# Interface mutations in an antibody Fv against a TPM domain-containing protein

The target is a bacterial TPM domain-containing protein.

Target sequence: MRQALLVLLVCLCLPSAADAQRLHKEKWYQEQWCSEHGGQAEVVLSDSTRADCITATHAVEHDFGPKWAEAIGQALYYSLQTGKRAGIVLILEDQRDRVYWLRLNSTIQHFKLPIDTWAIGAGAVN

Starting Fv, with the heavy chain (HC) and light chain (LC) each numbered sequentially: VH: EVQLVQSGAEVKKPGESLKISCKGSGYDFSNSSIGWVRQMPGKGLEWMGMISLVLSKIYYSEKFKVQVTISADKSISTAYLQWSSLKASDTAMYYCAREHVYQGKYESYWGQGTLVTVSS VL: DIVMTQTPLSLSVTPGQPASISCRSSQSLLGSSGYSYLHWYLQKPGQSPQLLIYEASNRASGVPDRFSGSGSGTDFTLKISRVEAEDVGVYYCMQDYQLPTTFGQGTKVEIK

Backbone model:
């Protein structure tokens, strides 16, 4: 009984999937990706809105997987405001987040949206 | 109507400085990028670098990085290309070009060119 | 740097005949969106370059439909279905997939 209770308590105390999805804050991913791509993060535009990352070629929105749909609207808006191509970096902290990557890209391809996409995070590997 | 109007032709001697200009009109100058392209006599097009007006950030081709300075003055919608010390090999036509993506469509508008002649 | 290679470098065409220009990039220009960041410019004698085709296959505003672009990834083609006297000049492919932006060497098109 004590051995079984200890095993169960250890399992219950382990990080949940929600904790794994928040291994890092969005800004942590944004700063790394943006720096690696020669971009500038947190750019305040002339209309006082803030773009997550602007590179030489793209205005790029960074969001966790579950926000894949609202990322489309934000990316298109910042493309409109900057005259740069729309981009989305989707943050996948877990293999279960791959469904959002598929939803994002299938929506983009079906409607021929002019958005380039990247996946990052532990769930993006393979 | 989008227009890029460049400063006039220049005849210079080696060692002299030069600053040529590109004035944009008919669009929001602060919401675009201006690139510079060199064309040596009888040769093709070479990208020199660009300034992103959104970022106020300058990107250079490695070939030109130490040879020229790119800048802009947003208050008068003007981009600049500048040499501190011209060489005879700088004799070329210099174009400015506006790079812009609107609703997923690529747009490219070019100035008329500035001929720079450097000779002793 | 992405190297852009055009062939041929010179083309002499009988008026009314087709012309074809090839451009090959040293790496893929294909974005995840399915668009290739490859553009075609024409520089007519004494003029600035003008955009003909953007993103491999889209005609720029005001460009006649005798101009068409095709290809994806690394291999691209510009076709002129019937060459006219006003089509003479130097044609350049250009990529803006990544900096530095690079051009092909140019293809000079002349009328026989």
């Amino acid at each position: 009984m004590r051995q079984a209770l200890l095993v169960l308590l250890v399992c219950l105390c382990l990080p949940s999937a929600a904790d794994a999805q928040r291994l890092h804050k969005e800004k942590w991913y944004q700063e790394q990706w943006c720096s690696e791509h020669g971009g500038q993060a947190e750019v305040v535009l002339s209309d006082s809105t803030r773009a997550d990352c602007i590179t030489a070629t793209h205005a790029v929105e960074h969001d966790f997987g579950p926000k894949w749909a609202e990322a489309i609207g934000q990316a298109l808006y910042y493309s409109l405001q900057t005259g740069k191509r729309a981009g989305i970096v989707l943050i996948l902290e877990d293999q279960r987040d791959r469904v959002y990557w598929l939803r994002l890209n299938s929506t983009i391809q079906h409607f021929k949206l002019p958005i380039d996409t990247w996946a990052i995070g532990a769930g993006a590997v393979n | 109507e989008v227009q890029l109007v460049q400063s006039g032709a220049e005849v210079k001697k080696p060692g002299e400085s030069l600053k040529i200009s590109c004035k944009g009109s008919g669009y929001d100058f602060s919401n675009s990028s201006i690139g510079w392209v060199r064309q040596m006599p009888g040769k093709g097009l070479e990208w020199m670098g660009m300034i992103s007006l959104v970022l106020s950030k300058i990107y250079y081709s490695e070939k030109f990085k130490v040879q020229v300075t790119i800048s802009a003055d947003k208050s008068i919608s003007t981009a600049y290309l500048q040499w501190s010390s011209l060489k005879a090999s700088d004799t070329a036509m210099y174009y400015c070009a506006r790079e812009h993506v609107y609703q997923g469509k690529y747009e490219s508008y070019w100035g008329q060119g500035t001929l720079v002649t450097v000779s002793s | 740097d992405i190297v852009m290679t055009q062939t041929p470098l010179s083309l002499s065409v009988t008026p009314g005949q087709p012309a074809s220009i090839s451009c090959r990039s040293s790496q893929s220009l294909l974005g995840s969106s399915g668009y290739s960041y490859l553009h075609w410019y024409l520089q007519k004698p004494g003029q600035s370059p003008q955009l003909l085709i953007y993103e491999a296959s889209n005609r720029a505003s005001g460009v006649p439909d005798r101009f068409s672009g095709s290809g994806s990834g690394t291999d691209f083609t510009l076709k002129i279905s019937r060459v006219e006297a006003e089509d003479v000049g130097v044609y350049y492919c250009m990529q803006d997939y990544q900096l530095p932006t690079t051009f092909g060497q140019g293809t000079k098109v002349e009328i026989k």

All structures and changes in binding described here are computational predictions, not laboratory measurements.

(1) The first mutation is HC Y59->K, in CDR-H2, where the tyrosine rests against A56 in a target loop. Predicted affinity falls, and the starting design remains the baseline. The variant cannot be placed reliably on the target, so its contacts are unknown. A flexible, charged lysine is plausibly a poor substitute for a ring covering a small nonpolar residue.

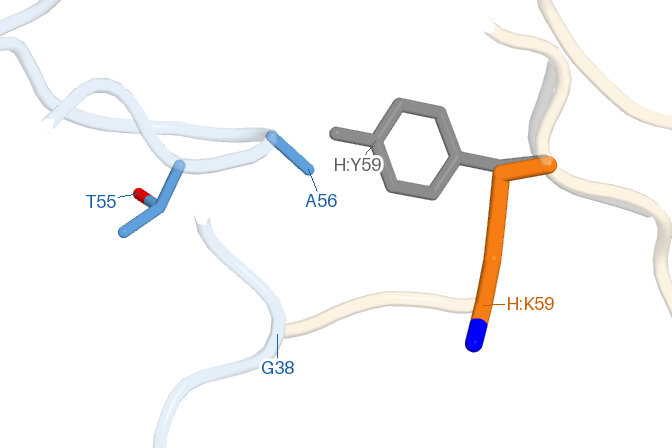
HC Y59->K overlaid on the baseline pose near target G38, T55 and A56, with the old side chain in gray, the new one in orange and target residues in blue. Dashes in these pictures mark polar contacts in a single prediction; a bond that most other predictions lack is treated as absent in the text.

(2) LC G34->L adds a side chain to a CDR-H1 counterpart on the light chain, CDR-L1, at a glycine that only grazes target Q109. The mutation is expected to reduce affinity and is set aside. No dependable binding geometry emerges to explain this. Glycine allows backbone conformations that leucine disfavors, so the loop's shape may be at stake.

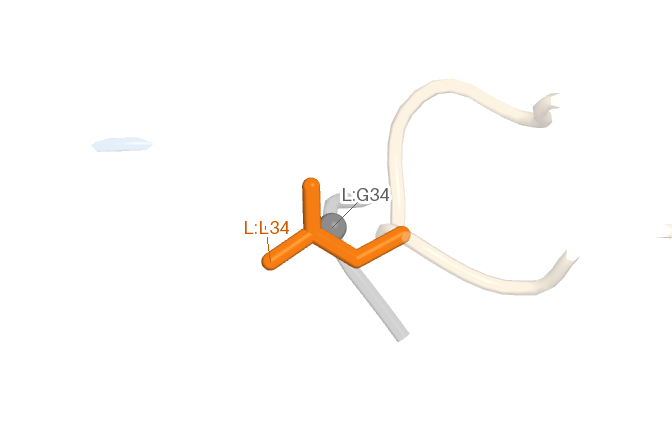
LC G34->L, with no target residue near enough to be shown.

(3) LC Y37->A removes a CDR-L1 ring that lies against target R85 and D116 and hydrogen-bonds to D116. Predicted affinity is lower, so the tyrosine stays. The modelled complex is uncertain, but a methyl group would presumably neither reach these strand residues nor replace the hydroxyl's bond to the carboxylate.

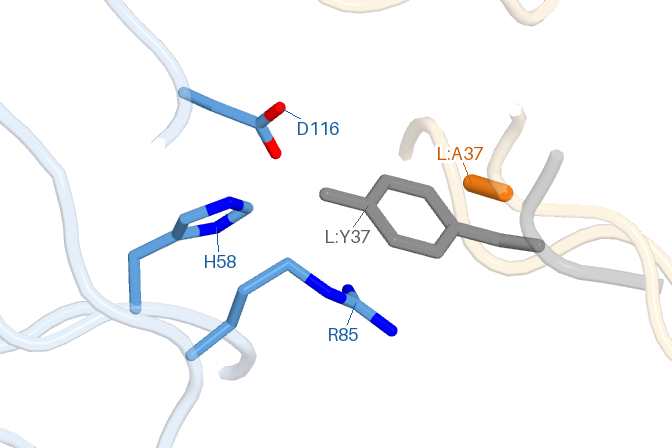
LC Y37->A beside target H58, R85 and D116.

(4) In LC S33->L, the serine being replaced hydrogen-bonds to target D116 through both its backbone and its side chain. This CDR-L1 variant has lower predicted affinity and is dropped. Its position on the target is unresolved, although a larger side chain with no hydrogen-bond donor seems ill suited to a place beside an aspartate.

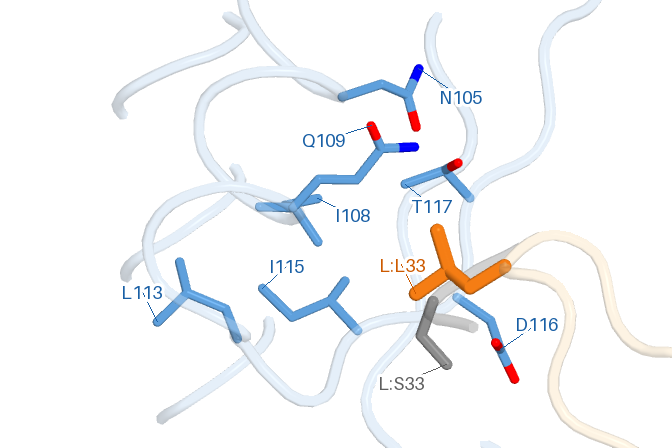
LC S33->L among target residues including Q109, L113, I115, D116 and T117.

(5) LC S32->A takes the hydroxyl from the neighboring serine, whose side chain hydrogen-bonds to the backbone and side chain of target T117 while its own backbone bonds to target Q109 and D116. Predicted affinity falls, leaving the baseline unchanged. There is no trustworthy structure to inspect, but the simplest inference is that the hydroxyl's bonds to T117 matter.

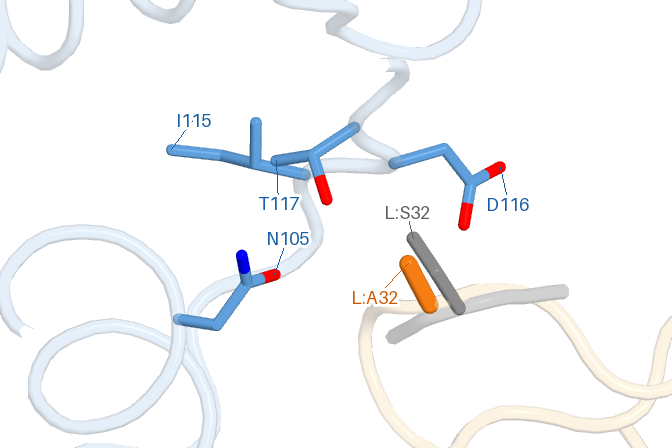
LC S32->A with target N105, I115, D116 and T117.

(6) HC K57->S shortens a CDR-H2 side chain that hydrogen-bonds to the backbone of target G38. The substitution is expected to reduce affinity and is not kept. The new contacts cannot be assigned with confidence. Serine can also donate a hydrogen bond, but it may be too short to reach this target loop.

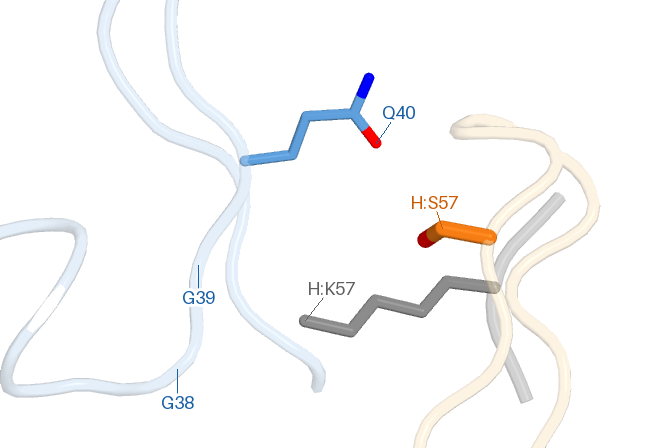
HC K57->S near target G38, G39 and Q40.

(7) LC L99->V trims a CDR-L3 residue that sits against target A56. Predicted affinity rises, and the variant becomes the baseline. Valine touches the same alanine, so the contacts alone do not explain the gain. Its shorter, less flexible side chain may fit this spot more easily while preserving the nonpolar contact.

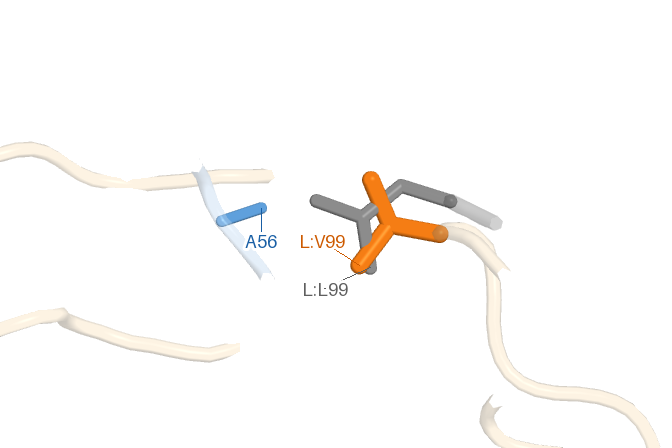
LC L99->V next to target A56.

(8) On the new baseline, LC S33->E puts a carboxylate in place of the serine that hydrogen-bonds to target D116. Predicted affinity falls sharply, and serine is retained. No reliable arrangement of the complex is obtained. Like leucine, glutamate is larger than serine and lacks its donor group, and repulsion from D116 probably adds to the penalty.

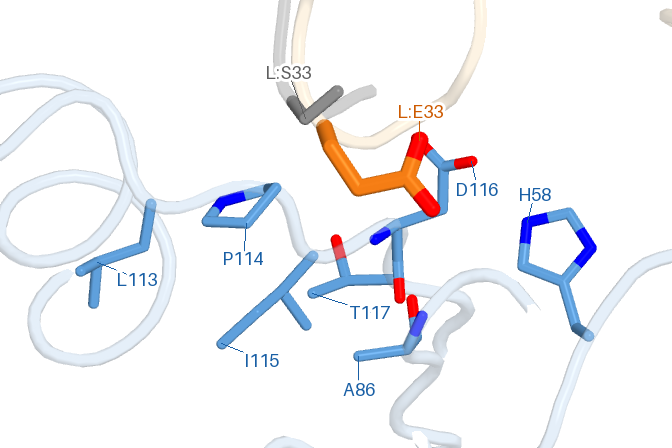
LC S33->E overlaid on the baseline pose, with target residues including H58, I115, D116 and T117.

(9) LC Y35->I replaces a CDR-L1 tyrosine that leans on target P114 and hydrogen-bonds to the backbone of target K112. The mutation is expected to enhance affinity and joins LC V99 in the baseline. Isoleucine keeps the proline contact and gives up the hydrogen bond. That bond therefore appears dispensable, and a compact aliphatic group may suit the nonpolar proline ring better.

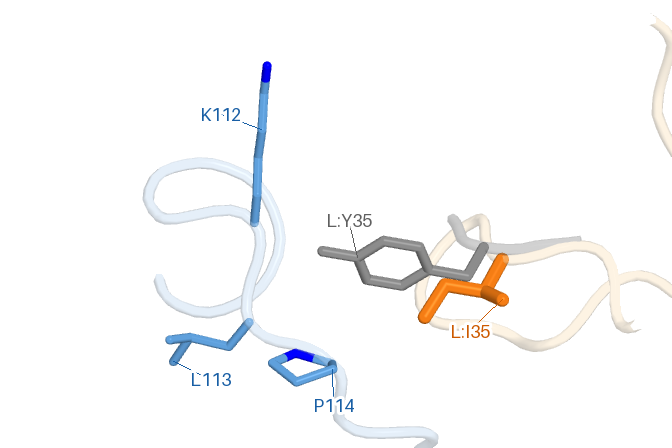
LC Y35->I alongside target K112, L113 and P114.

(10) HC H100->W enlarges a CDR-H3 residue that lies over target G83. Predicted affinity is lower than that of the baseline, which keeps histidine. Tryptophan still touches G83 and extends to Q81 and T82 in the adjoining target helix. Meanwhile HC V54 shifts from target T82 to target I54, HC L55 loses target V43, and HC V101 loses target K84. The bulky ring seems to gain its contacts by displacing its neighbors.

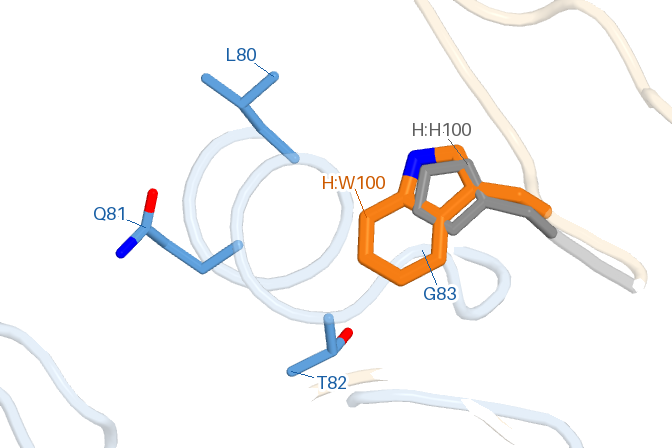
HC H100->W with target L80, Q81, T82 and G83.

(11) LC G31->Y places an aromatic ring on a CDR-L1 glycine that makes only glancing contact with target D116. Predicted affinity is far lower, and the mutation is discarded. The tyrosine lies against target H58, D116 and W118, but LC S32 and LC S33 both lose their backbone hydrogen bonds to D116. Making room for the ring probably moves the loop out of position, at a cost the added surface cannot repay.

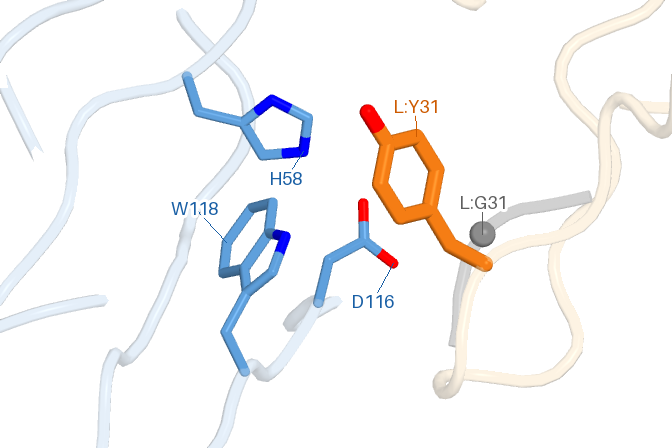
LC G31->Y beside target H58, D116 and W118.

(12) HC L55->T alters a CDR-H2 leucine nestled among target Q40, V43 and I54. Predicted affinity is higher, so threonine is carried forward with LC I35 and LC V99. It touches the same target residues as leucine. Elsewhere, HC N31 gains contact with target T82 and HC Y59 gains a hydrogen bond to the backbone of target G38, while HC M50 loses contact with target A56. The smaller side chain may let the heavy-chain loops settle more favorably on this partly polar surface.

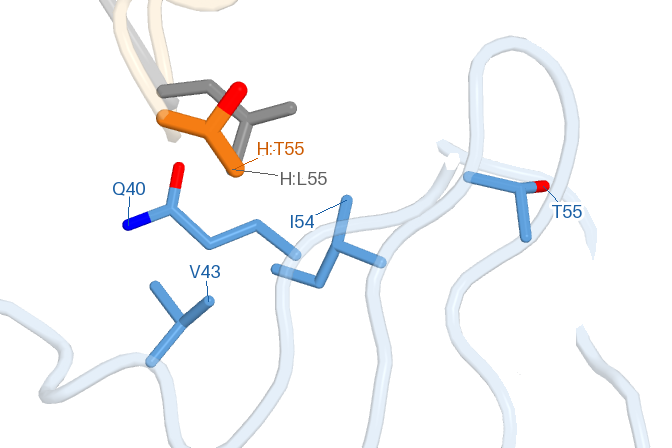
HC L55->T among target Q40, V43, I54 and T55.

(13) This round applies LC Y37->A to the current baseline, in which the tyrosine still covers target R85 and D116 and hydrogen-bonds to D116. The change is expected to reduce affinity greatly and is not adopted. Alanine makes no consistent contact with the target. In addition, HC N31 parts from target T82 and HC S52 loses its hydrogen bond to target K84, suggesting that the tyrosine helps to seat both chains.

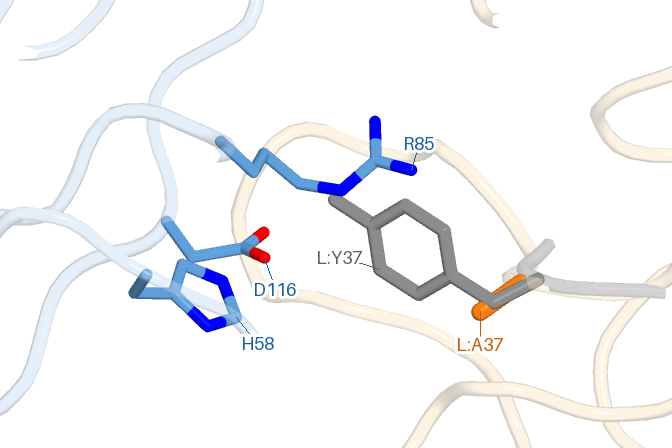
LC Y37->A with target H58, R85 and D116.

(14) HC S33->D introduces a negative charge at a CDR-H1 serine that hydrogen-bonds to target K84. Predicted affinity falls, and the baseline stands. Aspartate forms a salt bridge with K84 and HC M50 regains target A56, but HC N31 loses target T82 and LC S33 loses target I115. The charge pair may not compensate for these shifts and for stripping water from a carboxylate.

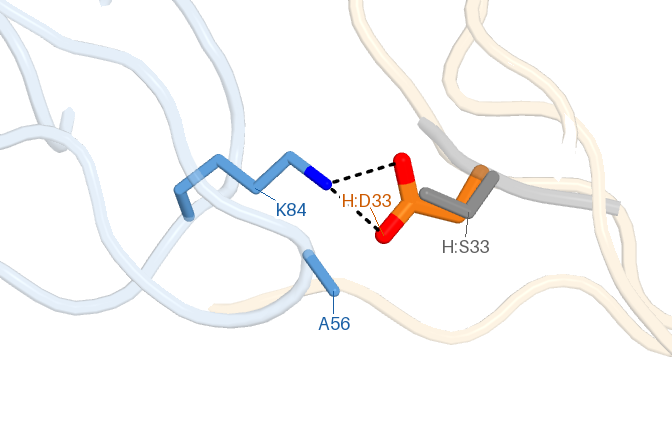
HC S33->D near target A56 and K84.

(15) LC Y37->N substitutes a short amide for the ring that spans target R85 and D116 and donates a hydrogen bond to the latter. Predicted affinity falls steeply, so tyrosine remains. Asparagine hydrogen-bonds to R85, but the ring's packing and the bond to D116 are gone, as is the contact between HC N31 and target T82. Together with the alanine variants, this suggests that the position needs tyrosine's reach and broad surface, and that polarity alone is insufficient.

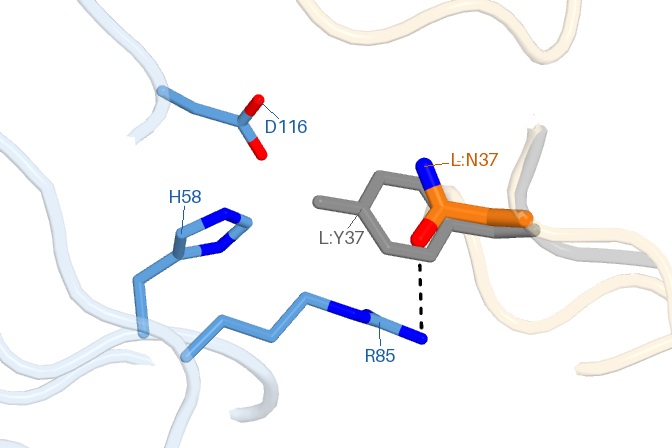
LC Y37->N beside target H58, R85 and D116.

(16) LC S33->N exchanges one neutral polar residue for another, where serine touches target I115 and bonds to target D116 through backbone and side chain. The variant's predicted affinity is lower, and it is not retained. Asparagine keeps the I115 contact and a side-chain bond to D116 and adds a bond to the I115 backbone, but its own backbone no longer bonds to D116. Since leucine and glutamate also fare worse, serine's small size may be what lets the loop approach D116 closely.

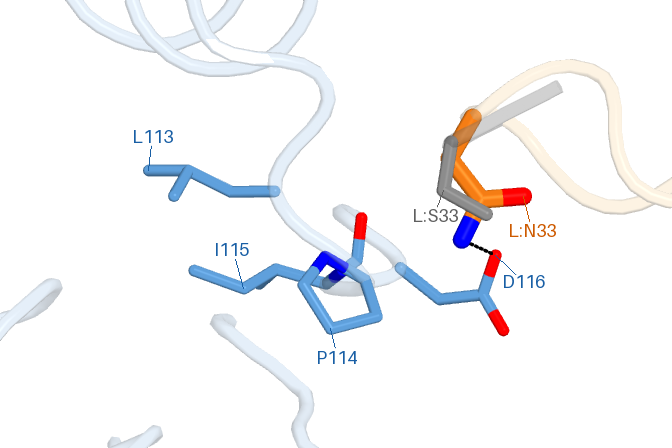
LC S33->N with target L113, P114, I115 and D116.

The best design overall is the baseline established in round 12, HC L55->T + LC Y35->I + LC L99->V. Its predicted affinity is far higher than that of the starting design, and its interface is modelled with confidence.

Final sequence: VH: EVQLVQSGAEVKKPGESLKISCKGSGYDFSNSSIGWVRQMPGKGLEWMGMISLVTSKIYYSEKFKVQVTISADKSISTAYLQWSSLKASDTAMYYCAREHVYQGKYESYWGQGTLVTVSS VL: DIVMTQTPLSLSVTPGQPASISCRSSQSLLGSSGISYLHWYLQKPGQSPQLLIYEASNRASGVPDRFSGSGSGTDFTLKISRVEAEDVGVYYCMQDYQVPTTFGQGTKVEIK

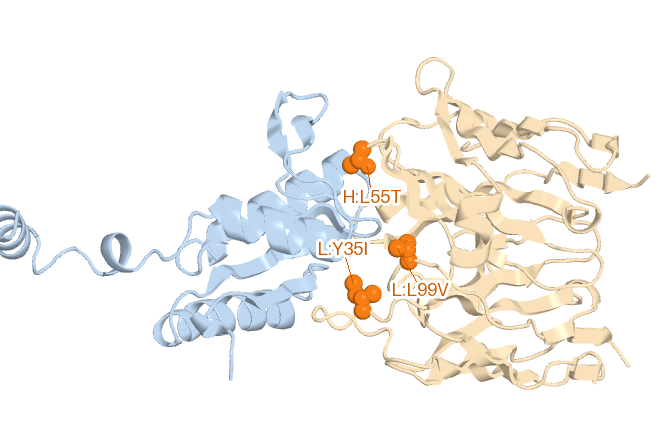
The whole final complex, with the target in pale blue, the Fv in pale orange and the side chains that differ from the start as orange spheres.

The predictions favor a binder that holds CDR-L1 close to the target strand bearing D116 and T117. This calls for small hydroxyl side chains at LC 32 and 33, glycines at LC 31 and 34, and a tyrosine at LC 37 to cover target R85 and hydrogen-bond to D116. LC D96 also forms a salt bridge with R85 in the final model, although no round tests it.

On the heavy chain, the target segment from T82 to K84 is met by HC N31, S33, S52, V54, H100 and V101, the last through a backbone-to-backbone hydrogen bond with target G83. Here the predictions prefer serine to aspartate at HC 33 and histidine to tryptophan at HC 100. They also favor the long lysine at HC 57 and the tyrosine at HC 59, which both reach the backbone of target G38.

Where the binder meets small, largely nonpolar patches, compact beta-branched residues are preferred: HC T55 against target Q40, V43 and I54, LC I35 against target P114, and LC V99 against target A56. The changes to avoid are shortening LC Y37, adding bulk from LC 31 to 34 where tested, and placing a negative charge beside target D116. Extra aromatic contact or a new salt bridge is not predicted to help when existing backbone bonds or neighboring contacts are lost in exchange.